# Side-chain recognition between a nanobody and an ABM domain-containing protein

The target is an ABM domain-containing protein.

Target sequence: MKEKLVVVATVIAHQGKEDQLREALLELVSFAKTEPGFVQYDLHVSLERSGEFVFYEIWEDEQSLDLHNNTDSMKAFGAKAGQWIQSVTLNKYKRIS

Starting nanobody, numbered sequentially along the chain: QVQLQESGGGLVQAGGSLRLSCTTSGFTASIDMLSWFRQAPGEEREFVGAIAKIFSLTDYADSVKGRFTISRDNAKNTFYLQMNSLKTEDTAVYYCAAKVRGASLRLGEEDFDYWGQGTQVTVSS

All structures and outcomes here are predictions from a structural model, plausible but not verified by measurement.

Variant 1. In the A29H, K53R variant, predicted recognition of the target is about the same as in the starting design, which remains the template. Binder position 29, in CDR1, makes no lasting contact as either residue. In CDR2, Lys53 forms a salt bridge with target Asp66 and rests against Asn69. Arginine bridges to both Glu62 and Asp66, but gives up the Asn69 contact and approaches the target's positive Lys92, so gains and costs may cancel. Binder Phe55 also loses touch with target Ile85.

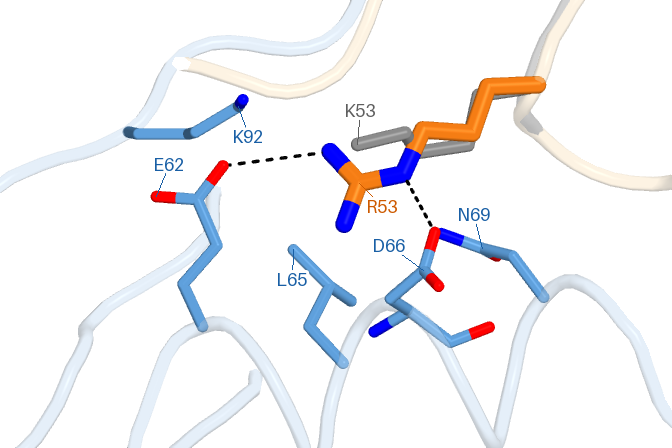
K53R near target Glu62, Asp66, Asn69 and Lys92, with the old side chain in gray, the new one in orange and target residues in blue. These views use one predicted model apiece and draw its polar contacts as dashes; the description keeps to bonds found in a majority of the models.

Variant 2. With L57Y and G102Y, modelled binding weakens sharply, and the pair is not kept. In the template, Leu57 of CDR2 lies against target Ile85 and Val88, while Gly102 of CDR3 shares a backbone hydrogen bond with target Leu90. The variant cannot be placed reliably on the target, so its contacts offer no explanation.

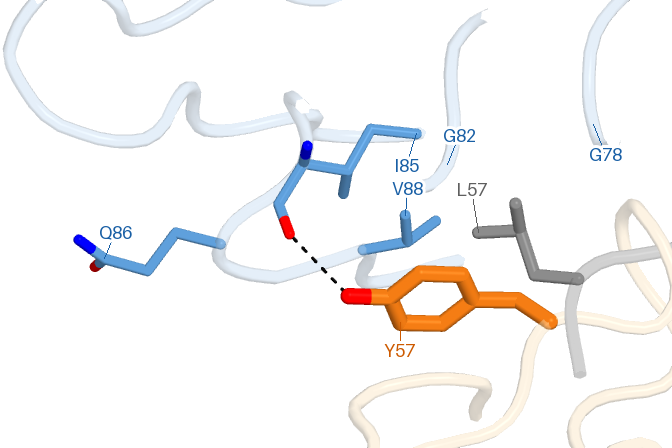
L57Y beside target Gly78, Gly82, Ile85, Gln86 and Val88.

Variant 3. In the computational screen, L57Y with G102R is predicted to weaken binding greatly, and the template stands. The same contacts with target Ile85, Val88 and Leu90 are at stake, and again no dependable binding mode emerges. This variant shares Tyr57 with the previous one, which suggests that a large aromatic ring fits poorly where leucine sits, although both also replace binder Gly102.

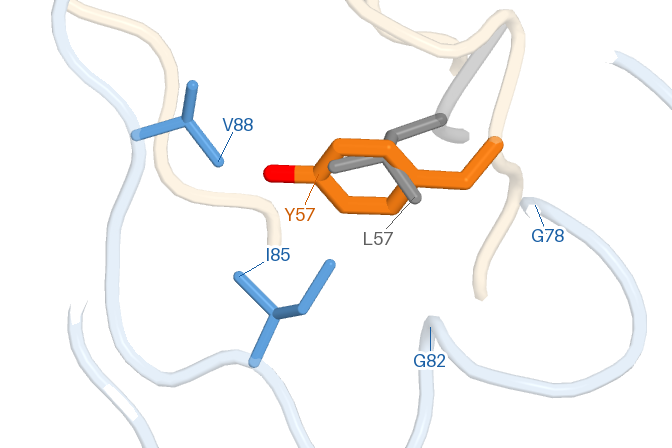
L57Y with target Gly78, Gly82, Ile85 and Val88.

Variant 4. The S104T variant's predicted affinity stays about level with the template's. Ser104 of CDR3 only grazes target Val88 and Thr89, whereas threonine forms a hydrogen bond with Thr89. Binder Ser30 also gains one with target Lys92. Surface hydrogen bonds compete with water, which may be why these bring no clear benefit. Serine is retained.

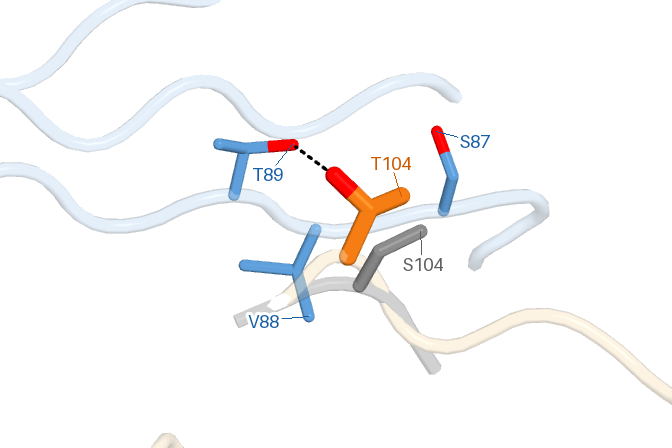
S104T alongside target Ser87, Val88 and Thr89.

Variant 5. In the K53S, G102Y variant, recognition is predicted to be intact, and the template is unchanged. Binder Ser53 loses the salt bridge to target Asp66 and only brushes Asn69. Binder Tyr102 trades the backbone bond to target Leu90 for glancing contact with Leu90 and Asn91. The salt bridge thus appears dispensable in this setting. Tyr102 is also tolerated here, which points to L57Y as the likelier source of the loss in variant 2.

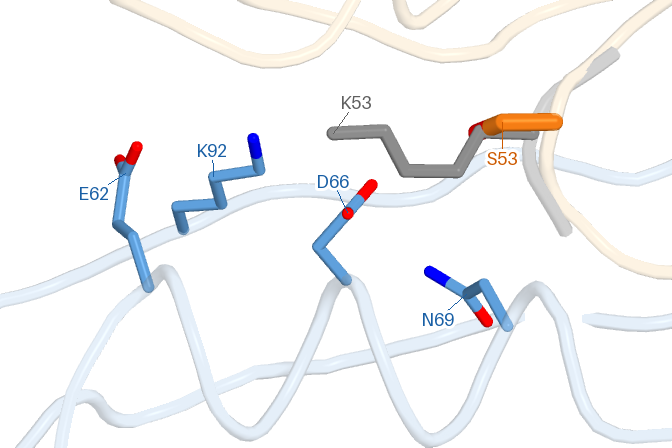
K53S among target Glu62, Asp66, Asn69 and Lys92.

Variant 6. With R101N and R106H, predicted binding improves greatly, and this variant becomes the template. Neither CDR3 arginine has a stable contact with the target. Afterwards, Asn101 just reaches target Lys92, and His106 still has no steady partner. Direct contacts do not explain the gain. Removing positive charge may ease repulsion from the target's Lys92 or change how the loop sits, but the two mutations cannot be judged separately.

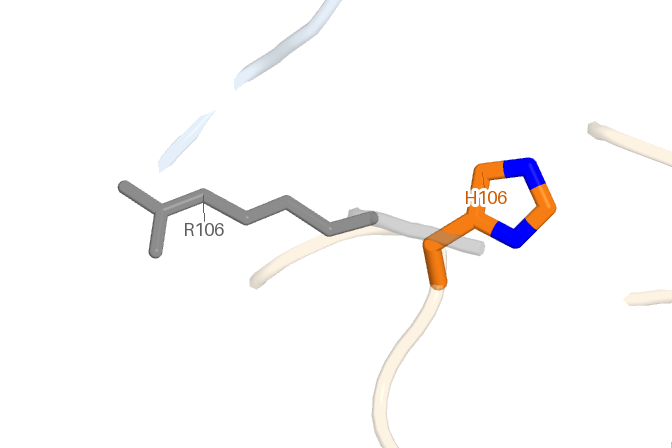
R106H, with the old binder laid onto the new pose and no target residue near enough to draw.

Variant 7. The screen predicts that I54V with G102F weakens binding severely, and neither is kept. Val54 in CDR2 still meets target Val88 and Leu90, as isoleucine does, but binder Phe102 loses glycine's faint contact with Leu90. The nanobody shifts, and its Phe55 gains contacts with the target's Phe55, Asn69 and Val88. Meanwhile CDR1 loses the hydrogen bonds from Ser30 to target Glu62 and Asp66, and the salt bridge from Asp32 to target Lys92. These polar losses plausibly outweigh the new contacts.

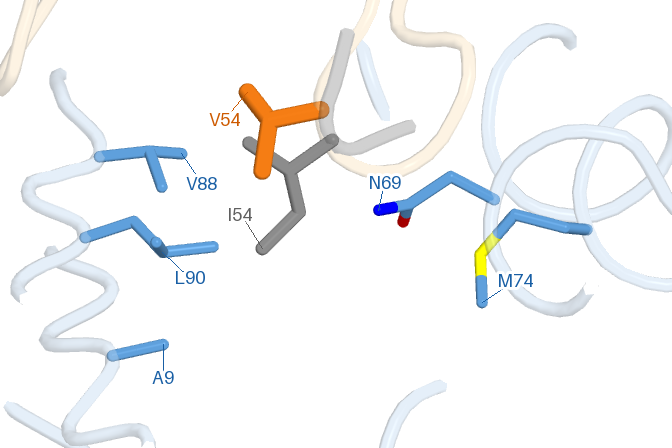
I54V surrounded by target Ala9, Asn69, Met74, Val88 and Leu90.

Variant 8. The S30G, A103F variant's computed affinity sinks below that of the template, which is retained. Glycine at binder position 30 gives up serine's hydrogen bonds to target Glu62 and Asp66. Phe103 in CDR3 keeps alanine's backbone bond to target Leu90 and adds packing against Val88 and Leu90, but binder Ile54 loses its own contact with Val88. A new bond from binder His106 to the backbone of target Gln86 apparently does not compensate. Either mutation could be responsible.

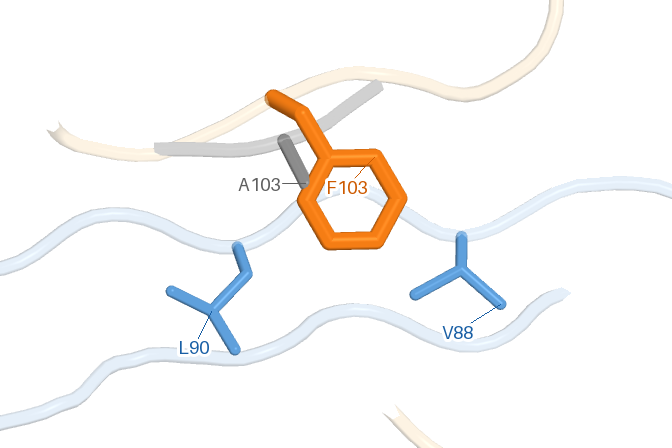
A103F next to target Val88 and Leu90.

Variant 9. In the A103I variant, predicted recognition is far poorer, so alanine stays. Binder Ile103 preserves the backbone bond to target Leu90 and adds side-chain contact with it, while binder Ser30 loses its backbone bond to target Glu62. Taken with variant 8, this single mutation suggests that position 103 needs a small residue, perhaps because bulk against the target strand disturbs the seating of the other loops.

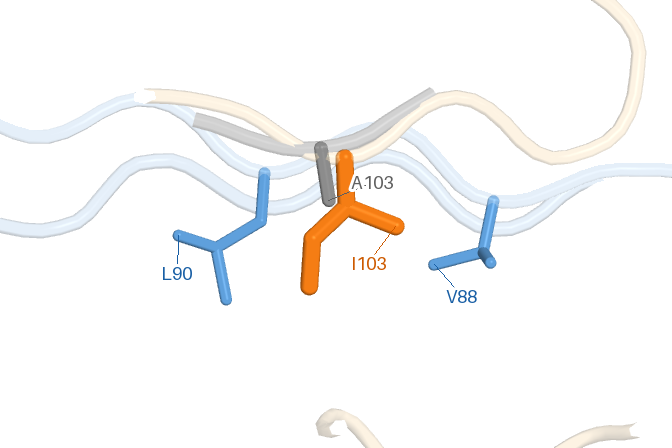
A103I next to target Val88 and Leu90.

Variant 10. With I54M and E109P, modelled binding holds steady, and the template stands. Binder Met54 keeps isoleucine's contacts with target Val88 and Leu90 and extends to Ala9. Position 109 in CDR3 has no persistent contact before or after. The nonpolar patch facing position 54 seems to accept a flexible side chain of similar volume, without rewarding its longer reach.

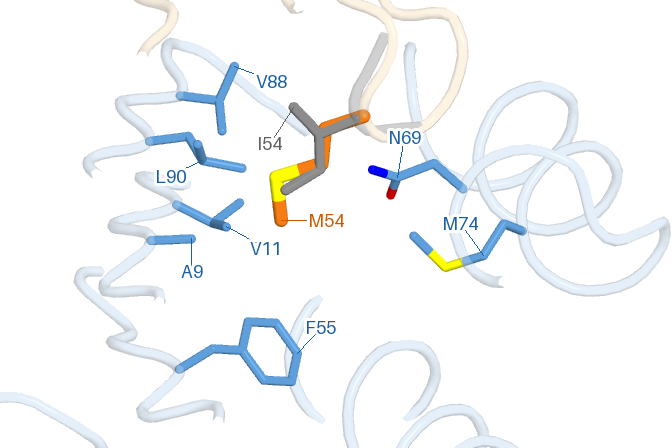
I54M among target Ala9, Val11, Phe55, Met74, Val88 and Leu90.

Variant 11. In the screen, H106D with E109P is predicted to leave binding essentially unchanged, and the pair is not adopted. Neither CDR3 position engages the target steadily in either design. This probably explains why changes in charge and backbone flexibility have so little effect here.

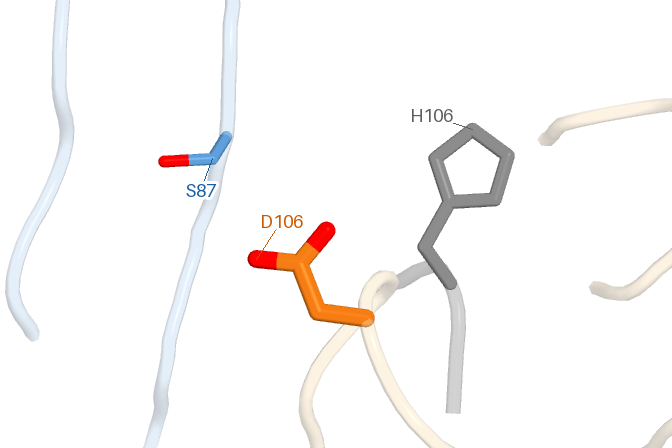
H106D in relation to target Ser87.

Variant 12. The S104Y variant's affinity is expected to fall far below the template's, and serine stays. Where binder Ser104 lightly touches target Val88 and Thr89, tyrosine lies against Thr89 and forms a hydrogen bond with Asn91. However, binder Ser30 loses its backbone bond to target Glu62, as in variant 9. Since threonine is tolerated at position 104, the size of the ring is the likely problem, despite its added contacts.

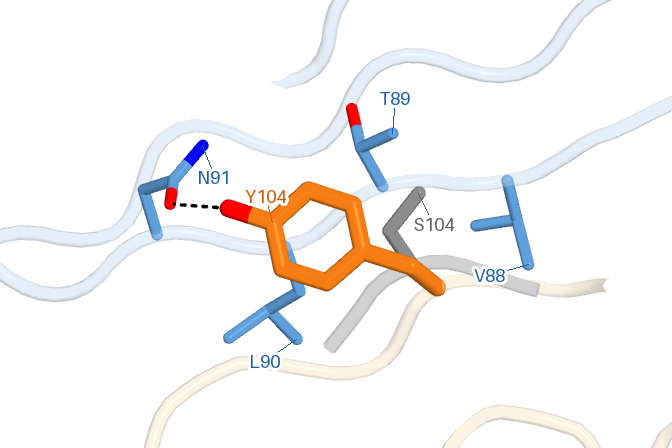
S104Y along target Val88, Thr89, Leu90 and Asn91.

Variant 13. In the F55W, H106D variant, predicted recognition is better, and both mutations enter the template. Binder Phe55 occupies a hydrophobic pocket lined by target Leu28, Met74, Phe77 and Ile85. The larger tryptophan keeps these contacts and also reaches the target's Val11, Leu25 and Phe55. Binder Asp106 merely skims target Ser87. Elsewhere, binder Ser104 gains packing and a hydrogen bond with target Thr89, and binder Ser30 exchanges its earlier hydrogen bonds for a different one to target Glu62. H106D makes little difference in variant 11, so fuller occupation of the pocket is the likelier cause.

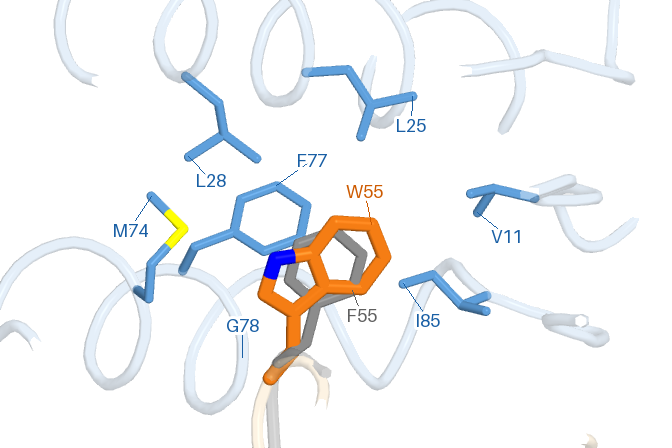
F55W among target Val11, Leu25, Leu28, Met74, Phe77 and Ile85.

Variant 14. With S30R and K53E, computed binding weakens greatly, and the pair is dropped. Binder Arg30 replaces serine's hydrogen bond with salt bridges to target Glu62 and Asp66, but comes close to the positive Lys92. Binder Glu53 sets a negative charge beside target Asp66, where lysine has a salt bridge. Hydrogen bonds from binder Asn74, Ser104 and Leu105 to target Asn70, Thr89 and Val88, respectively, disappear, though binder Leu57 gains contact with target Gly78. Arginine and serine are tolerated at position 53 in earlier variants, so repulsion is a plausible cause, but Arg30 may contribute.

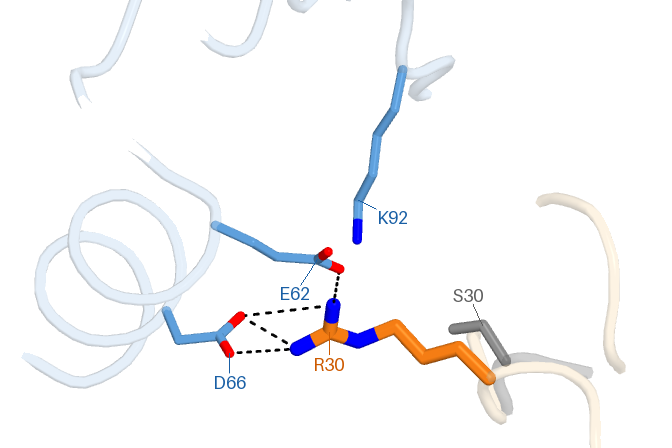
S30R near target Glu62, Asp66 and Lys92, with the old binder laid onto the new pose.

Variant 15. The screen predicts that D32H with D106E weakens binding markedly, and the template stands. Binder Asp32 pairs with target Lys92 despite lying near the like-charged Glu62. Histidine loses that salt bridge and only grazes target Leu90. At binder position 106, a slight contact moves from target Ser87 to Gln86. The nanobody shifts, bringing its Leu57 against target Gly78 but parting its Ser30 from target Glu62 and its Lys53 from target Asp66. D106E is conservative and peripheral, so the loss of Asp32 is the more probable cause.

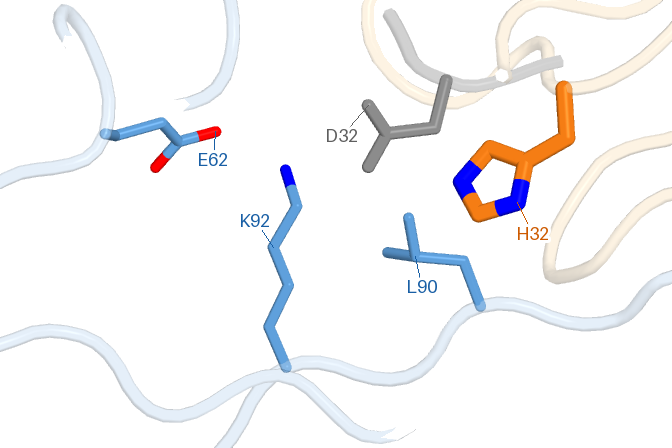
D32H with target Glu62, Leu90 and Lys92.

Variant 16. The S30P, I54D variant's predicted affinity sinks far below the template's, and neither mutation is kept. No trustworthy complex is obtained, so only the old contacts can guide an explanation. Proline removes the hydroxyl of binder Ser30, which faces target Glu62, and constrains the backbone. Aspartate places a charge where binder Ile54 meets the nonpolar Val88 and Leu90 of the target. Either change could be costly.

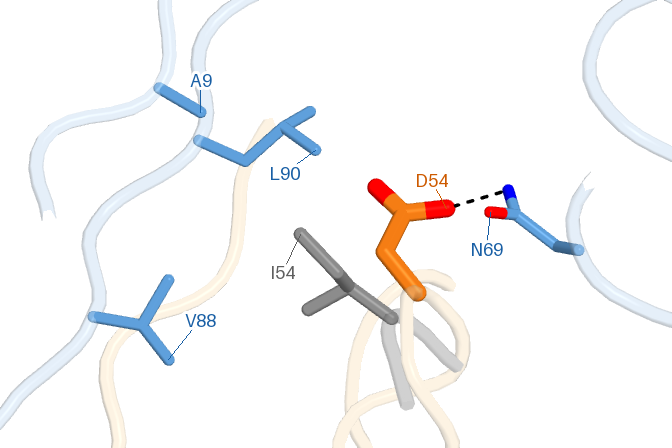
I54D with target Ala9, Asn69, Val88 and Leu90.

Variant 17. In the I54F, W55F variant, modelled recognition is poorer, and the template is retained. Binder Phe54 keeps contact with target Leu90 but not Val88. Compared with tryptophan, binder Phe55 loses target Leu25 and Ile85 and picks up Ala9 and Val88. New contacts from binder Ser56 to target Met74 and from binder Ser104 to the target's Val88 backbone do not appear to compensate. The result fits a preference for tryptophan in the pocket, although I54F may share the cost.

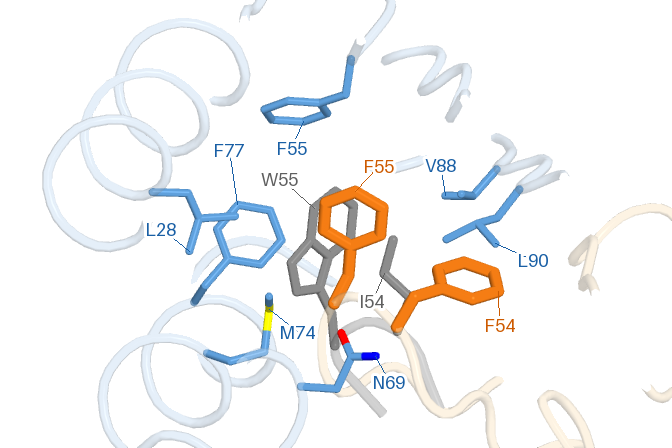
W55F and I54F among target Leu28, Phe55, Met74, Phe77, Val88 and Leu90.

Variant 18. With A52L, predicted binding improves, and leucine joins the template. Ala52 in CDR2 has no regular contact with the target, and leucine only just reaches target Val88. Around it, binder Leu105 gains packing against target Ser87, while binder Ile54 loses contact with Val88. The gain belongs to this one mutation, but so light a touch hardly accounts for it. Leucine may act indirectly, by adjusting how CDR2 and CDR3 settle against the target strand.

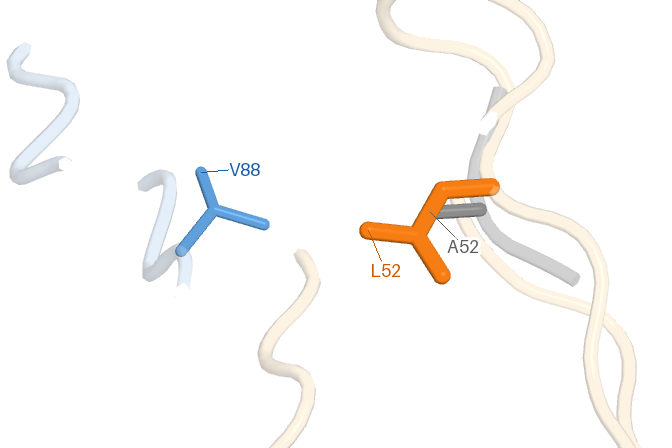
A52L beside target Val88.

Variant 19. In the screen, D32G with S56A is predicted to weaken binding, and the pair is not kept. Binder Gly32 loses the salt bridge to target Lys92, whereas binder position 56 brushes target Lys75 as either serine or alanine. Contacts change along CDR1, where Ser30 leaves target Glu62, and Phe27 and Ala29 come to rest on target Glu62 and Asp66, respectively. As in variant 15, the missing Asp32 carboxylate is the likelier cause, though it is not tested alone.

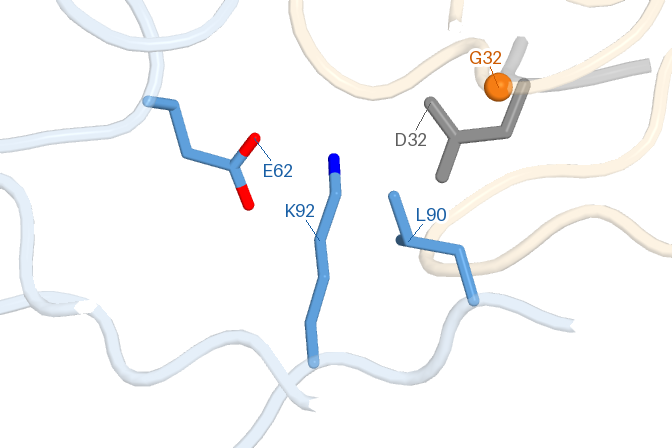
D32G with target Glu62, Leu90 and Lys92.

The best design overall is variant 18, which carries A52L, F55W, R101N and R106D relative to the start. It is predicted to bind far better than the starting nanobody, and its interface is modelled with confidence.

Final sequence: QVQLQESGGGLVQAGGSLRLSCTTSGFTASIDMLSWFRQAPGEEREFVGAILKIWSLTDYADSVKGRFTISRDNAKNTFYLQMNSLKTEDTAVYYCAAKVNGASLDLGEEDFDYWGQGTQVTVSS

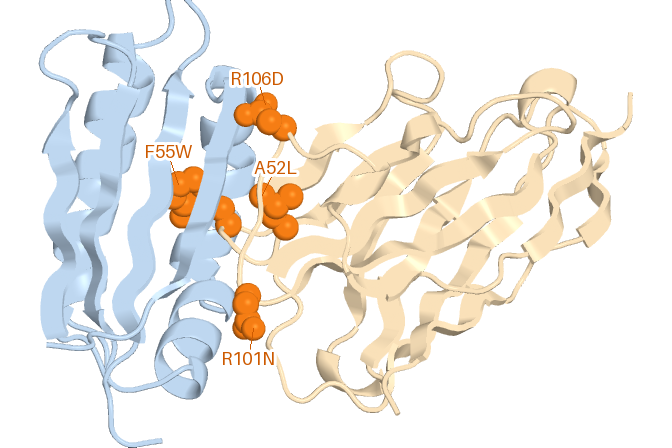
The whole final complex, with the target in pale blue, the binder in pale orange and the side chains that differ from the start as orange spheres.

Against this target, the predictions favor a hydrophobic anchor in CDR2. Tryptophan at binder position 55 fills the pocket formed by target Val11, Leu25, Leu28, Phe55, Met74, Phe77 and Ile85. Medium-sized nonpolar side chains suit the binder positions around it: isoleucine or methionine at 54 against target Leu90, leucine at 57 against target Ile85, and a supporting leucine at 52.

In CDR3, they favor backbone pairing with the target strand, from binder Ala103 to target Leu90 and from binder Leu105 to target Val88. Small side chains suit positions 103 and 104, with serine or threonine at 104 facing target Thr89. On the polar side of the interface, the favored arrangement pairs binder Asp32 with target Lys92 and binder Ser30 with target Glu62. Binder Lys53 complements target Asp66, though it appears more replaceable.

The predictions argue most directly against bulky residues at binder positions 103 and 104, even when these add contacts. On the less certain evidence of paired mutations, they also disfavor tyrosine at 57, an acidic residue at 53 or 54, removal of Asp32, and the pair of arginines at 101 and 106.